# Designing an antibody against an HMA domain-containing protein

The target is an HMA domain-containing protein from Bacillota, possibly shown as just one domain. The binder is an antibody Fv.

Target: MCECCTPKEHLGHLHVSGVSEADLEKLNEVVSSLPGVFRATLADHGESEAVVLFDKRVVSPERIREALAGKGYKVS

Starting design: VH: QVQLQQSAAELARPGASVKMSCKASGYTFTKYIMHWIKQRPGQGLEWIGYIDPKVGYKEYNQKFRDKTTLTADKSSSTAYMQLSSLTSEDSAVYYCARDDNEILLLDYWGQGTLVTVSA VL: QAVVTQESALTTSPGETVTLTCRSSTGPVAGGMIANWVQEKPDHLFTGLIGGTDERLPGVPARFSGSLIGDKAALTITGAQTEDEAIYFCALVIPGGEVFGGGTKLTVL

Computed backbone of the complex, before any changes:
Amino acid sequence: MCECCTPKEHLGHLHVSGVSEADLEKLNEVVSSLPGVFRATLADHGESEAVVLFDKRVVSPERIREALAGKGYKVS
Amino acid sequence: QVQLQQSAAELARPGASVKMSCKASGYTFTKYIMHWIKQRPGQGLEWIGYIDPKVGYKEYNQKFRDKTTLTADKSSSTAYMQLSSLTSEDSAVYYCARDDNEILLLDYWGQGTLVTVSA
Amino acid sequence: QAVVTQESALTTSPGETVTLTCRSSTGPVAGGMIANWVQEKPDHLFTGLIGGTDERLPGVPARFSGSLIGDKAALTITGAQTEDEAIYFCALVIPGGEVFGGGTKLTVL
């Protein structure tokens, strides 16, 4: 539900900056190798932002940030 | 008034291919992932795959990877699925469904396209 | 690979609370799966209800809720209504795809 509500207990959303339309395929290749990550999509609001959807019970956002930073992505 | 309008029923022979369409209206086509789902008569649902229509990125269920081709035409707001090398196992109703992008839910579905494969 | 199992059929009455369940052959749903629930009404009319395991889509009546119960995902209808008579599918989202259950036919008499 809620675009502005309390974060969900199970499904996590991690925002990645600097992702253009051309970069989305590469981003999905990177995240598909991480346990607990479902996929990345472009965010509704930002032209250069993607959202990585993941299982909070399996992987921490810190671990995802580390993997993406190692590949040169900027993650909030 | 999100609508997904699917193409008409197909009657095909074994070994042929069919290509069906899913025309989206009432929302910005390129902002949402489109999924495809198979339902055999009296059976459950099988997830086939999805396409991100903005960039053409695709994911397939491994079972359907050699059977299906997903494409999208941004200018007509239409997603397509082609089934190749048809067999009787491909006789089913096929749905397109929009991903809501927030909670991994298929929120709106097309009315389905019936494919009948008979010799 | 995974088999997702739902009750084949359940019967309830208007005003009753009914719970539909969704089980994976590969392990507990809490162990890396996200549950979705969709409703099929006659003539192939599908509508999304619950995603993210427990998140109701805007516009879906508040009587529908999603949860985890033990190893399973659950859809609970609190105060069932006659228009809730339908087939309910769960889908379990896993990395790289999702798997649908066989559907539960809910009868409201």

Numbering runs sequentially along each chain. Binder residues carry H: (heavy) or L: (light), and residues without a prefix and colon are the target's. All structures are computed, and every statement about binding rests on a prediction rather than a measurement.

The starting design sits across the target's strands and a neighboring helix. H:D99 forms a salt bridge with R39, against which H:I33 and H:Y50 also pack. H:L104, L:I34 and L:V93 gather around F38, while H:V55 and H:Y57 lean on the helix at E21, E25 and N28. Each new design is made from, and compared with, the best so far, which we call the working design.

## 1. What does L:G96A do in CDR-L3?

Prediction: Affinity is about the same. The glycine only grazes F38, and the alanine finds no lasting partner. Framework residue L:L68 picks up H10 without evident benefit, so the working design stands.

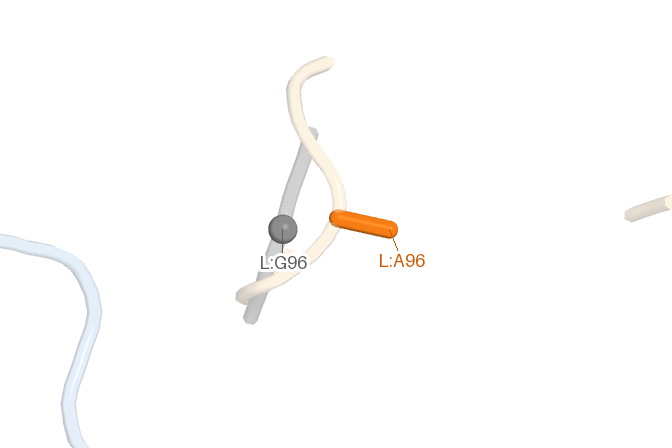
L:G96A, with no target residue near enough to draw; close-ups show old side chains in gray, new ones in orange and target residues in blue. In every panel, a dashed line is a polar contact in that particular model; only those that persist from model to model count as bonds in the text.

## 2. How does H:L104F + L:E55D fare?

Prediction: Affinity is lower, and the pair is dropped. In CDR-H3, phenylalanine keeps the leucine's contacts with L11, F38 and L53 and adds R39. In CDR-L2, aspartate gains a salt bridge with K8. Elsewhere, H:K31 pairs with D44 and L:G32 bonds to D55, but L:I34 loses H10. These contacts, mostly gains, do not explain the decline.

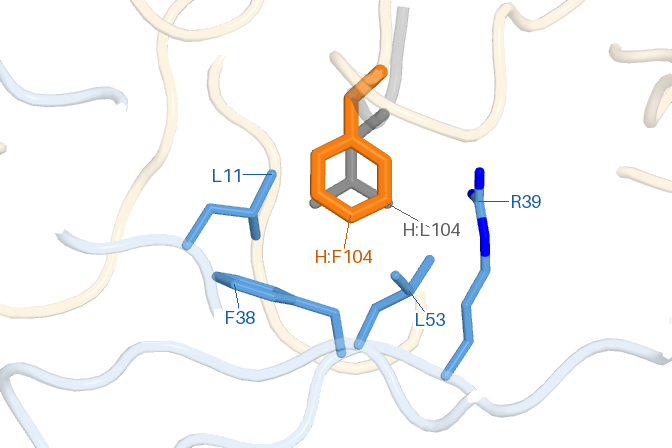
H:L104F with target L11, F38, R39 and L53.

## 3. What about H:Y50R + H:L104F?

Prediction: This design has lower computed affinity and is set aside. The CDR-H2 tyrosine packs against R39, whereas arginine puts a second positive charge beside it. H:F104 again reaches R39, and H:E102 loses its backbone hydrogen bond to H13. Repulsion is plausible, but the phenylalanine may also contribute.

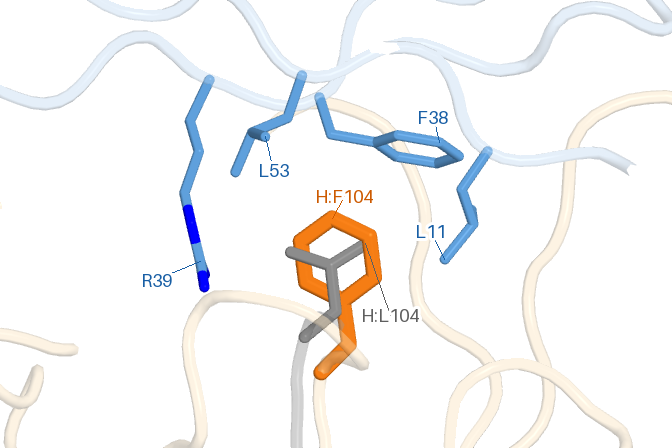
H:L104F among target L11, F38, R39 and L53.

## 4. What follows from H:D99Q + H:N101G in CDR-H3?

Prediction: Modelled affinity is lower, so neither mutation stays. Neutral glutamine replaces the salt bridge to R39 with a hydrogen bond. H:N101 only brushes R39 and L53, and glycine is similarly marginal at H13 and L53. Either the changed interaction or a floppier loop could be responsible.

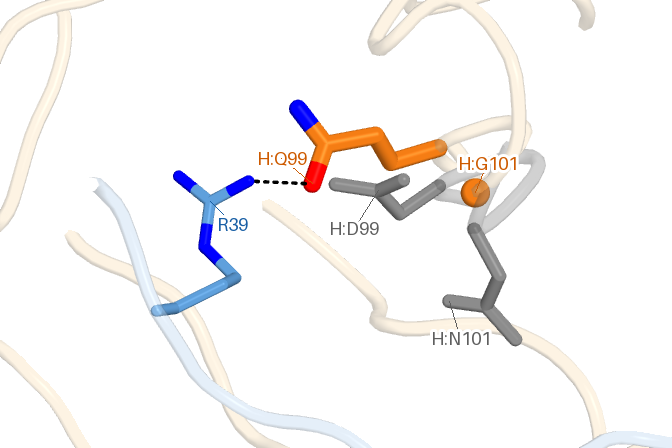
H:N101G and H:D99Q with target R39.

## 5. How does CDR-H2 respond to H:Y50Q + H:K54N?

Prediction: The pair lowers affinity and is discarded. H:N54 packs against E21, which the lysine hardly reaches, but H:Q50 makes only glancing contact with R39. A flat aromatic ring suits arginine's flat guanidinium group, so losing it may outweigh the gain.

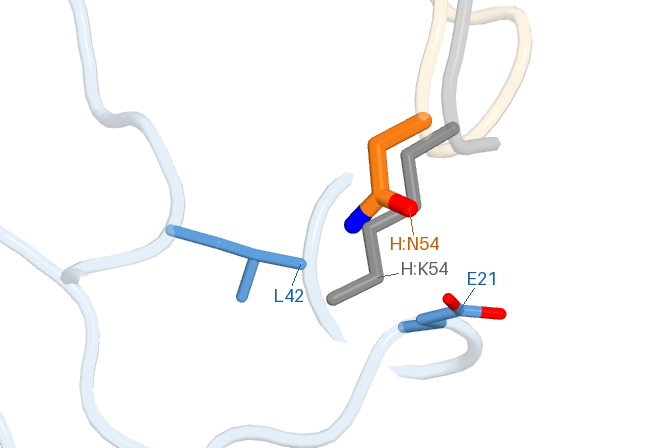
H:K54N with target E21 and L42.

## 6. What happens with H:E102Q + L:A30R?

Prediction: Affinity hardly moves, and the working design is retained. In CDR-H3, glutamine preserves the hydrogen bond to H13, which uses the binder's backbone. In CDR-L1, arginine turns a faint contact with R57 into a backbone hydrogen bond. That bond brings no net benefit, though the two mutations could offset each other.

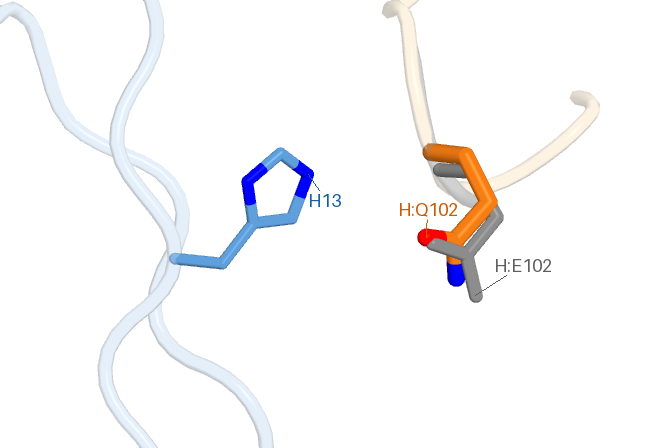
H:E102Q with target H13.

## 7. What does L:M33Y do in CDR-L1?

Prediction: Affinity is essentially unchanged, so methionine stays. Both residues bond to R57 through their backbone, which probably explains why swapping the side chain matters little.

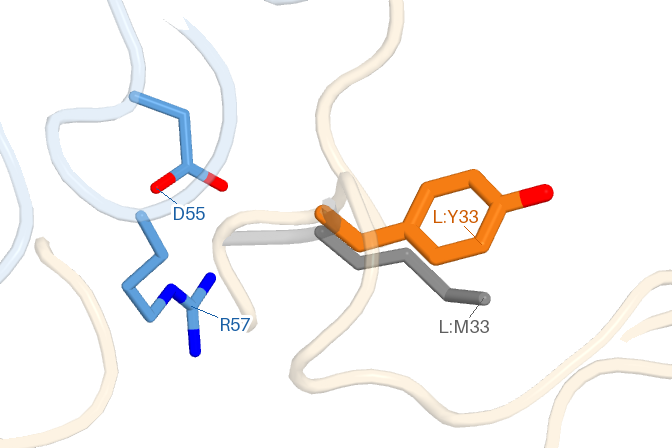
L:M33Y with target D55 and R57.

## 8. What is the effect of H:Y50D?

Prediction: Lower affinity results, and tyrosine stays. An acid might seem a natural partner for R39, but the short aspartate holds no steady contact with the target. L:D54 also ends up near the like-charged E9. This single mutation suggests that the ring's packing matters, consistent with the arginine and glutamine designs.

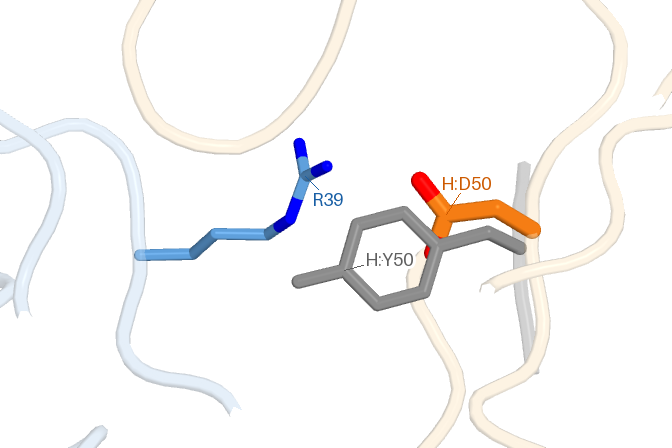
H:Y50D with target R39.

## 9. How does H:Y57D + L:E55K compare?

Prediction: Expected affinity is lower, and both are left behind. In CDR-H2, the tyrosine's packing on E25 and N28 gives way to an acid near the acidic E25. L:K55 leaves K8 for a salt bridge with E9, and H:V55 gains L24. Lost packing and repulsion at the helix may dominate, although the pair cannot be separated.

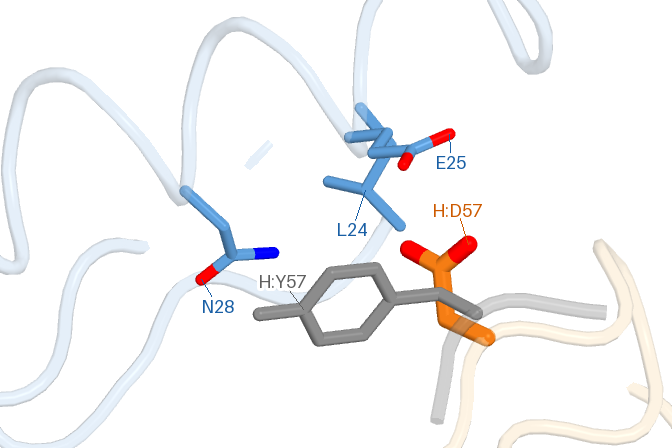
H:Y57D with target L24, E25 and N28.

## 10. What comes of H:D99G + L:G32N?

Prediction: Affinity is lower, and the design is not kept. Beforehand, H:D99 pairs with R39, and L:G32 in CDR-L1 lies lightly against F38, D55 and V58. Afterward, the complex cannot be placed reliably, so no new contacts can be read. Removing one side chain might loosen CDR-H3, or adding the other might crowd CDR-L1.

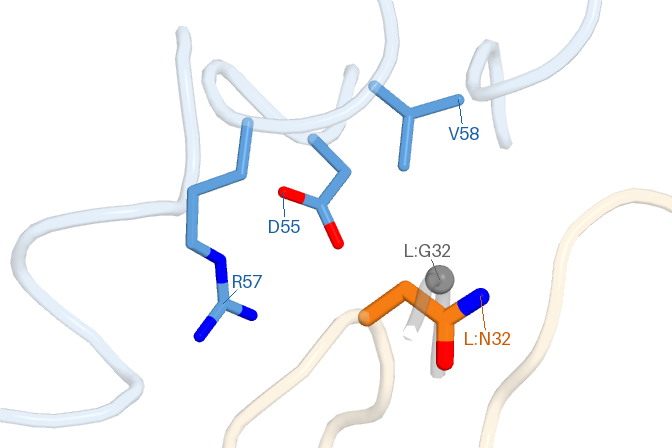
L:G32N with target D55, R57 and V58.

## 11. What does H:D99E change?

Prediction: Affinity is higher, and this becomes the working design. Glutamate keeps the salt bridge with R39 using a side chain one carbon longer. Two hydrogen bonds appear elsewhere, from H:D52 to the backbone of L42 and from the backbone of H:N101 to H13. The extra length may let the heavy-chain loops settle differently.

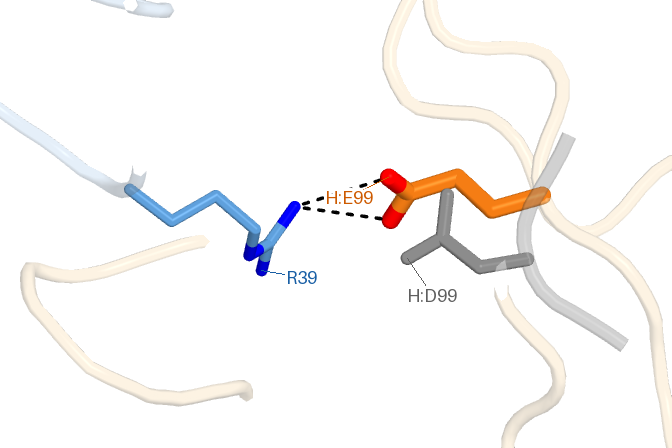
H:D99E with target R39.

## 12. How does L:I34M fare in CDR-L1?

Prediction: The model gives higher affinity, so the mutation joins the working design. Methionine retains the isoleucine's packing on H10, L11 and F38 and extends to D55. Its longer, unbranched side chain probably follows this surface more closely while still covering the hydrophobic residues.

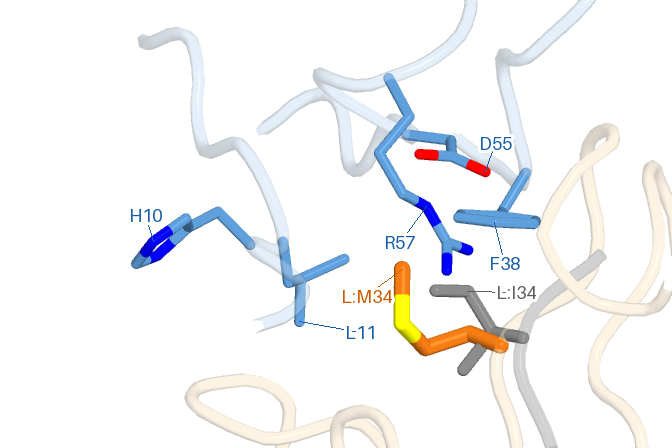
L:I34M with target H10, L11, F38, D55 and R57.

## 13. What about L:T53D + L:P95T?

Prediction: Computed affinity is higher, and both carry forward. In the working design, L:T53 of CDR-L2 only skims R57. Aspartate forms a salt bridge there, and both packs against and hydrogen-bonds to H10.

In CDR-L3, proline packs on V37, whereas threonine bonds to that residue's backbone and packs on S32. L:A30 also gains R57, and L:L68 gains H10. Both mutations supply well-matched polar groups, so the credit belongs to the pair.

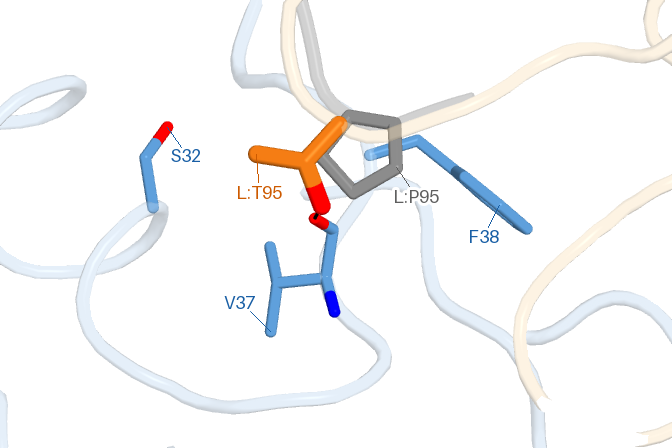
L:P95T with target S32, V37 and F38.

## 14. What happens with H:K31S + H:V55A?

Prediction: Together they give higher affinity and enter the working design. In CDR-H1, lysine scarcely meets L42 and D44. Serine makes a backbone-to-backbone hydrogen bond with D44, packs on H45 and hydrogen-bonds to E47. H:A55 keeps the contacts that valine has by now with E21, L24 and L42. Smaller side chains may allow a closer approach, but neither is tested alone.

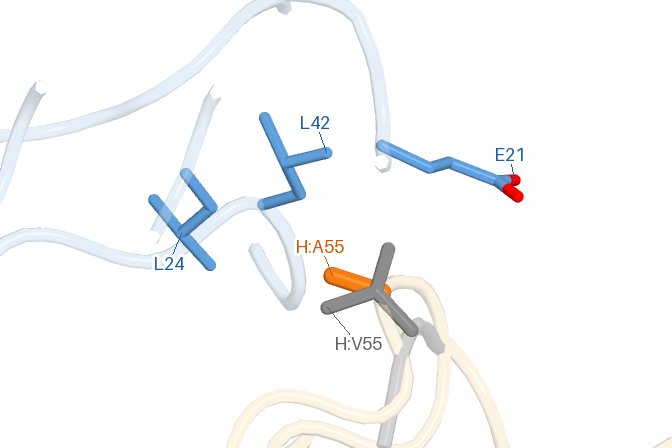
H:V55A with target E21, L24 and L42.

## 15. What is the effect of H:E102L?

Prediction: Affinity stays about level, and glutamate remains. It bonds to H13 through its backbone but now sits near the like-charged D44. Leucine removes that charge, yet loses the bond and only brushes L11 and H13. The two effects may cancel.

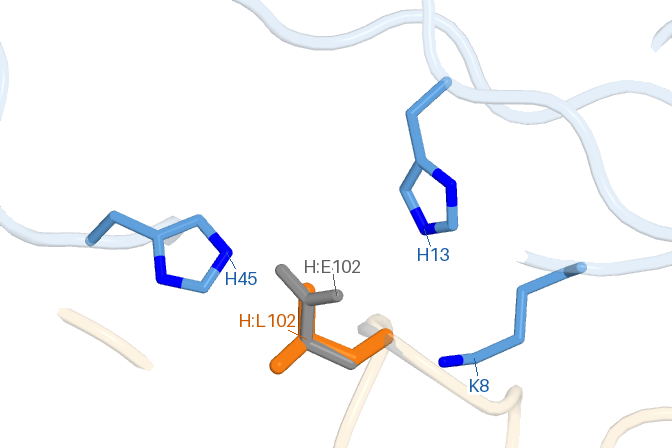
H:E102L with target K8, H13 and H45.

## 16. How does CDR-H3 respond to H:N101S + H:L104Y?

Prediction: Modelled affinity comes out lower, so the pair is dropped. Serine keeps the asparagine's backbone bond to H13 and its packing on L53, but loses hydrogen bonds to D44 and the backbone of A43. Tyrosine keeps L11 and F38, adds L53 and bonds to the backbones of G12 and F54. Meanwhile, H:E102 loses its bond to H13. The lost bonds may be the cause, or the ring may be too bulky here.

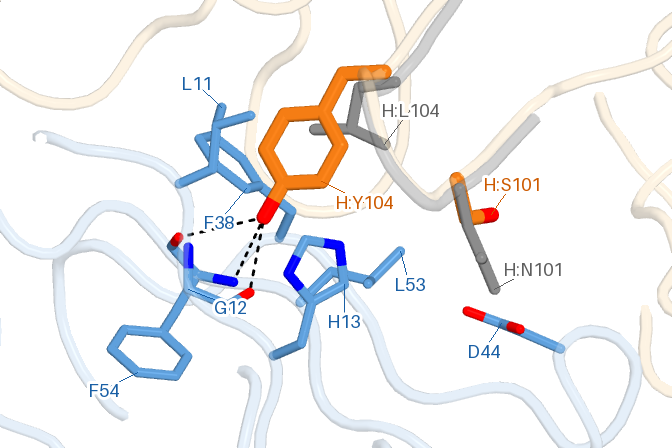
H:N101S and H:L104Y with target L11, G12, H13, F38, D44, L53 and F54.

## 17. What does H:E99V do?

Prediction: There is no clear change in affinity, and glutamate is retained. Valine gives up the salt bridge and hardly reaches R39, and H:E102 loses its bond to H13. The contacts do not explain this tolerance. The bridge appears dispensable in this working design, so lost charge is an uncertain explanation for the earlier glutamine and glycine results.

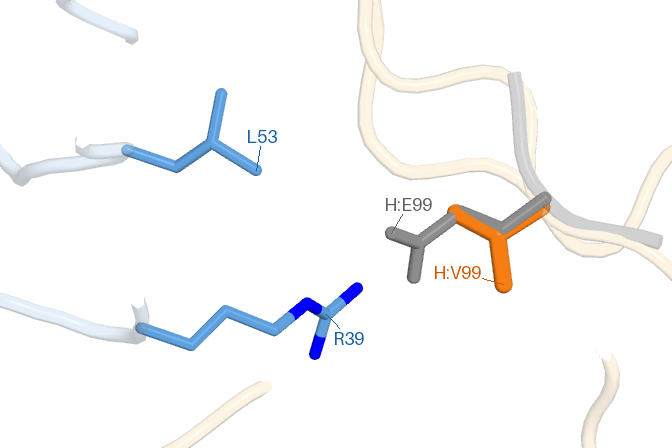
H:E99V with target R39 and L53.

## 18. What follows from L:E98M in CDR-L3?

Prediction: Affinity is much as before, and the mutation is not adopted. Glutamate has only a fleeting contact with R39, and methionine has no stable partner. H:D52 loses a hydrogen bond to T41 without evident cost. Position L:98 seems peripheral.

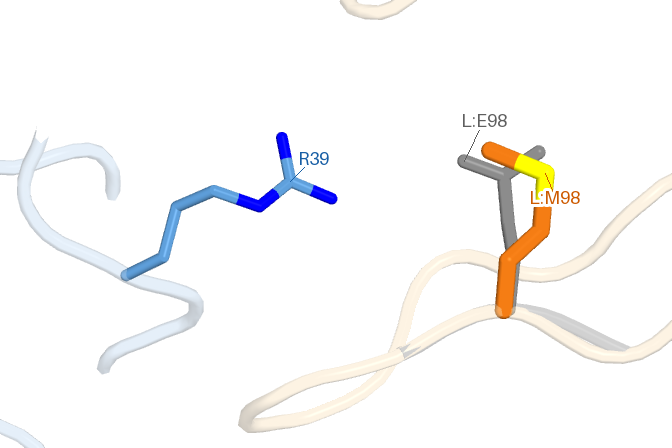
L:E98M with target R39.

## What this target wants

The best design comes from design 14 and carries H:K31S + H:V55A + H:D99E + L:I34M + L:T53D + L:P95T. Its predicted affinity is far higher than the starting design's, and its interface is modelled with confidence.

Final design: VH: QVQLQQSAAELARPGASVKMSCKASGYTFTSYIMHWIKQRPGQGLEWIGYIDPKAGYKEYNQKFRDKTTLTADKSSSTAYMQLSSLTSEDSAVYYCAREDNEILLLDYWGQGTLVTVSA VL: QAVVTQESALTTSPGETVTLTCRSSTGPVAGGMMANWVQEKPDHLFTGLIGGDDERLPGVPARFSGSLIGDKAALTITGAQTEDEAIYFCALVITGGEVFGGGTKLTVL

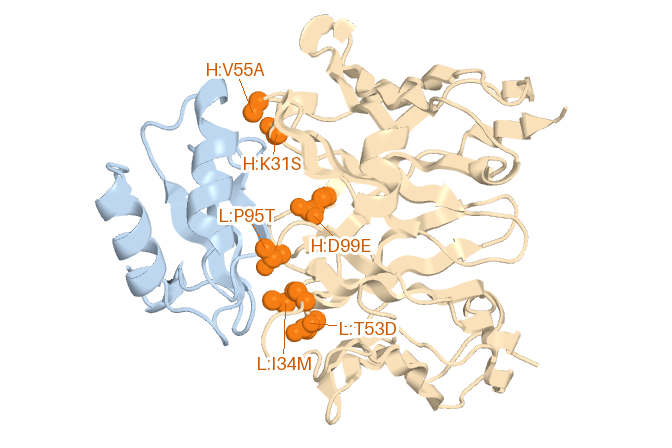
The whole final complex, with the target pale blue, the binder pale orange and side chains that differ from the start as orange spheres.

At the center, the predictions favor an aromatic ring at H:50 against R39 and nonpolar cover over L11 and F38, from methionine at L:34 and leucine at H:104, with L:V93 also on F38. At H:99, glutamate outperforms aspartate, although valine does about as well later, so charge is not the whole story.

Around that center, they favor matched polar groups: aspartate at L:53 for H10 and R57, threonine at L:95 for the V37 backbone, and serine at H:31 with asparagine at H:101 for the loop around D44. Along the helix, small H:A55 suffices beside the larger H:Y57. Support for these choices comes from paired mutations, so their individual shares are uncertain.

The predictions argue against replacing H:Y50 with a charged or polar residue. More tentatively, they discourage an acid at H:57 facing E25, an aromatic ring at H:104 and trimming H:N101. Added contacts alone do not guarantee higher predicted affinity, and the substitutions tried at L:33, L:96, L:98 and H:102 offer little.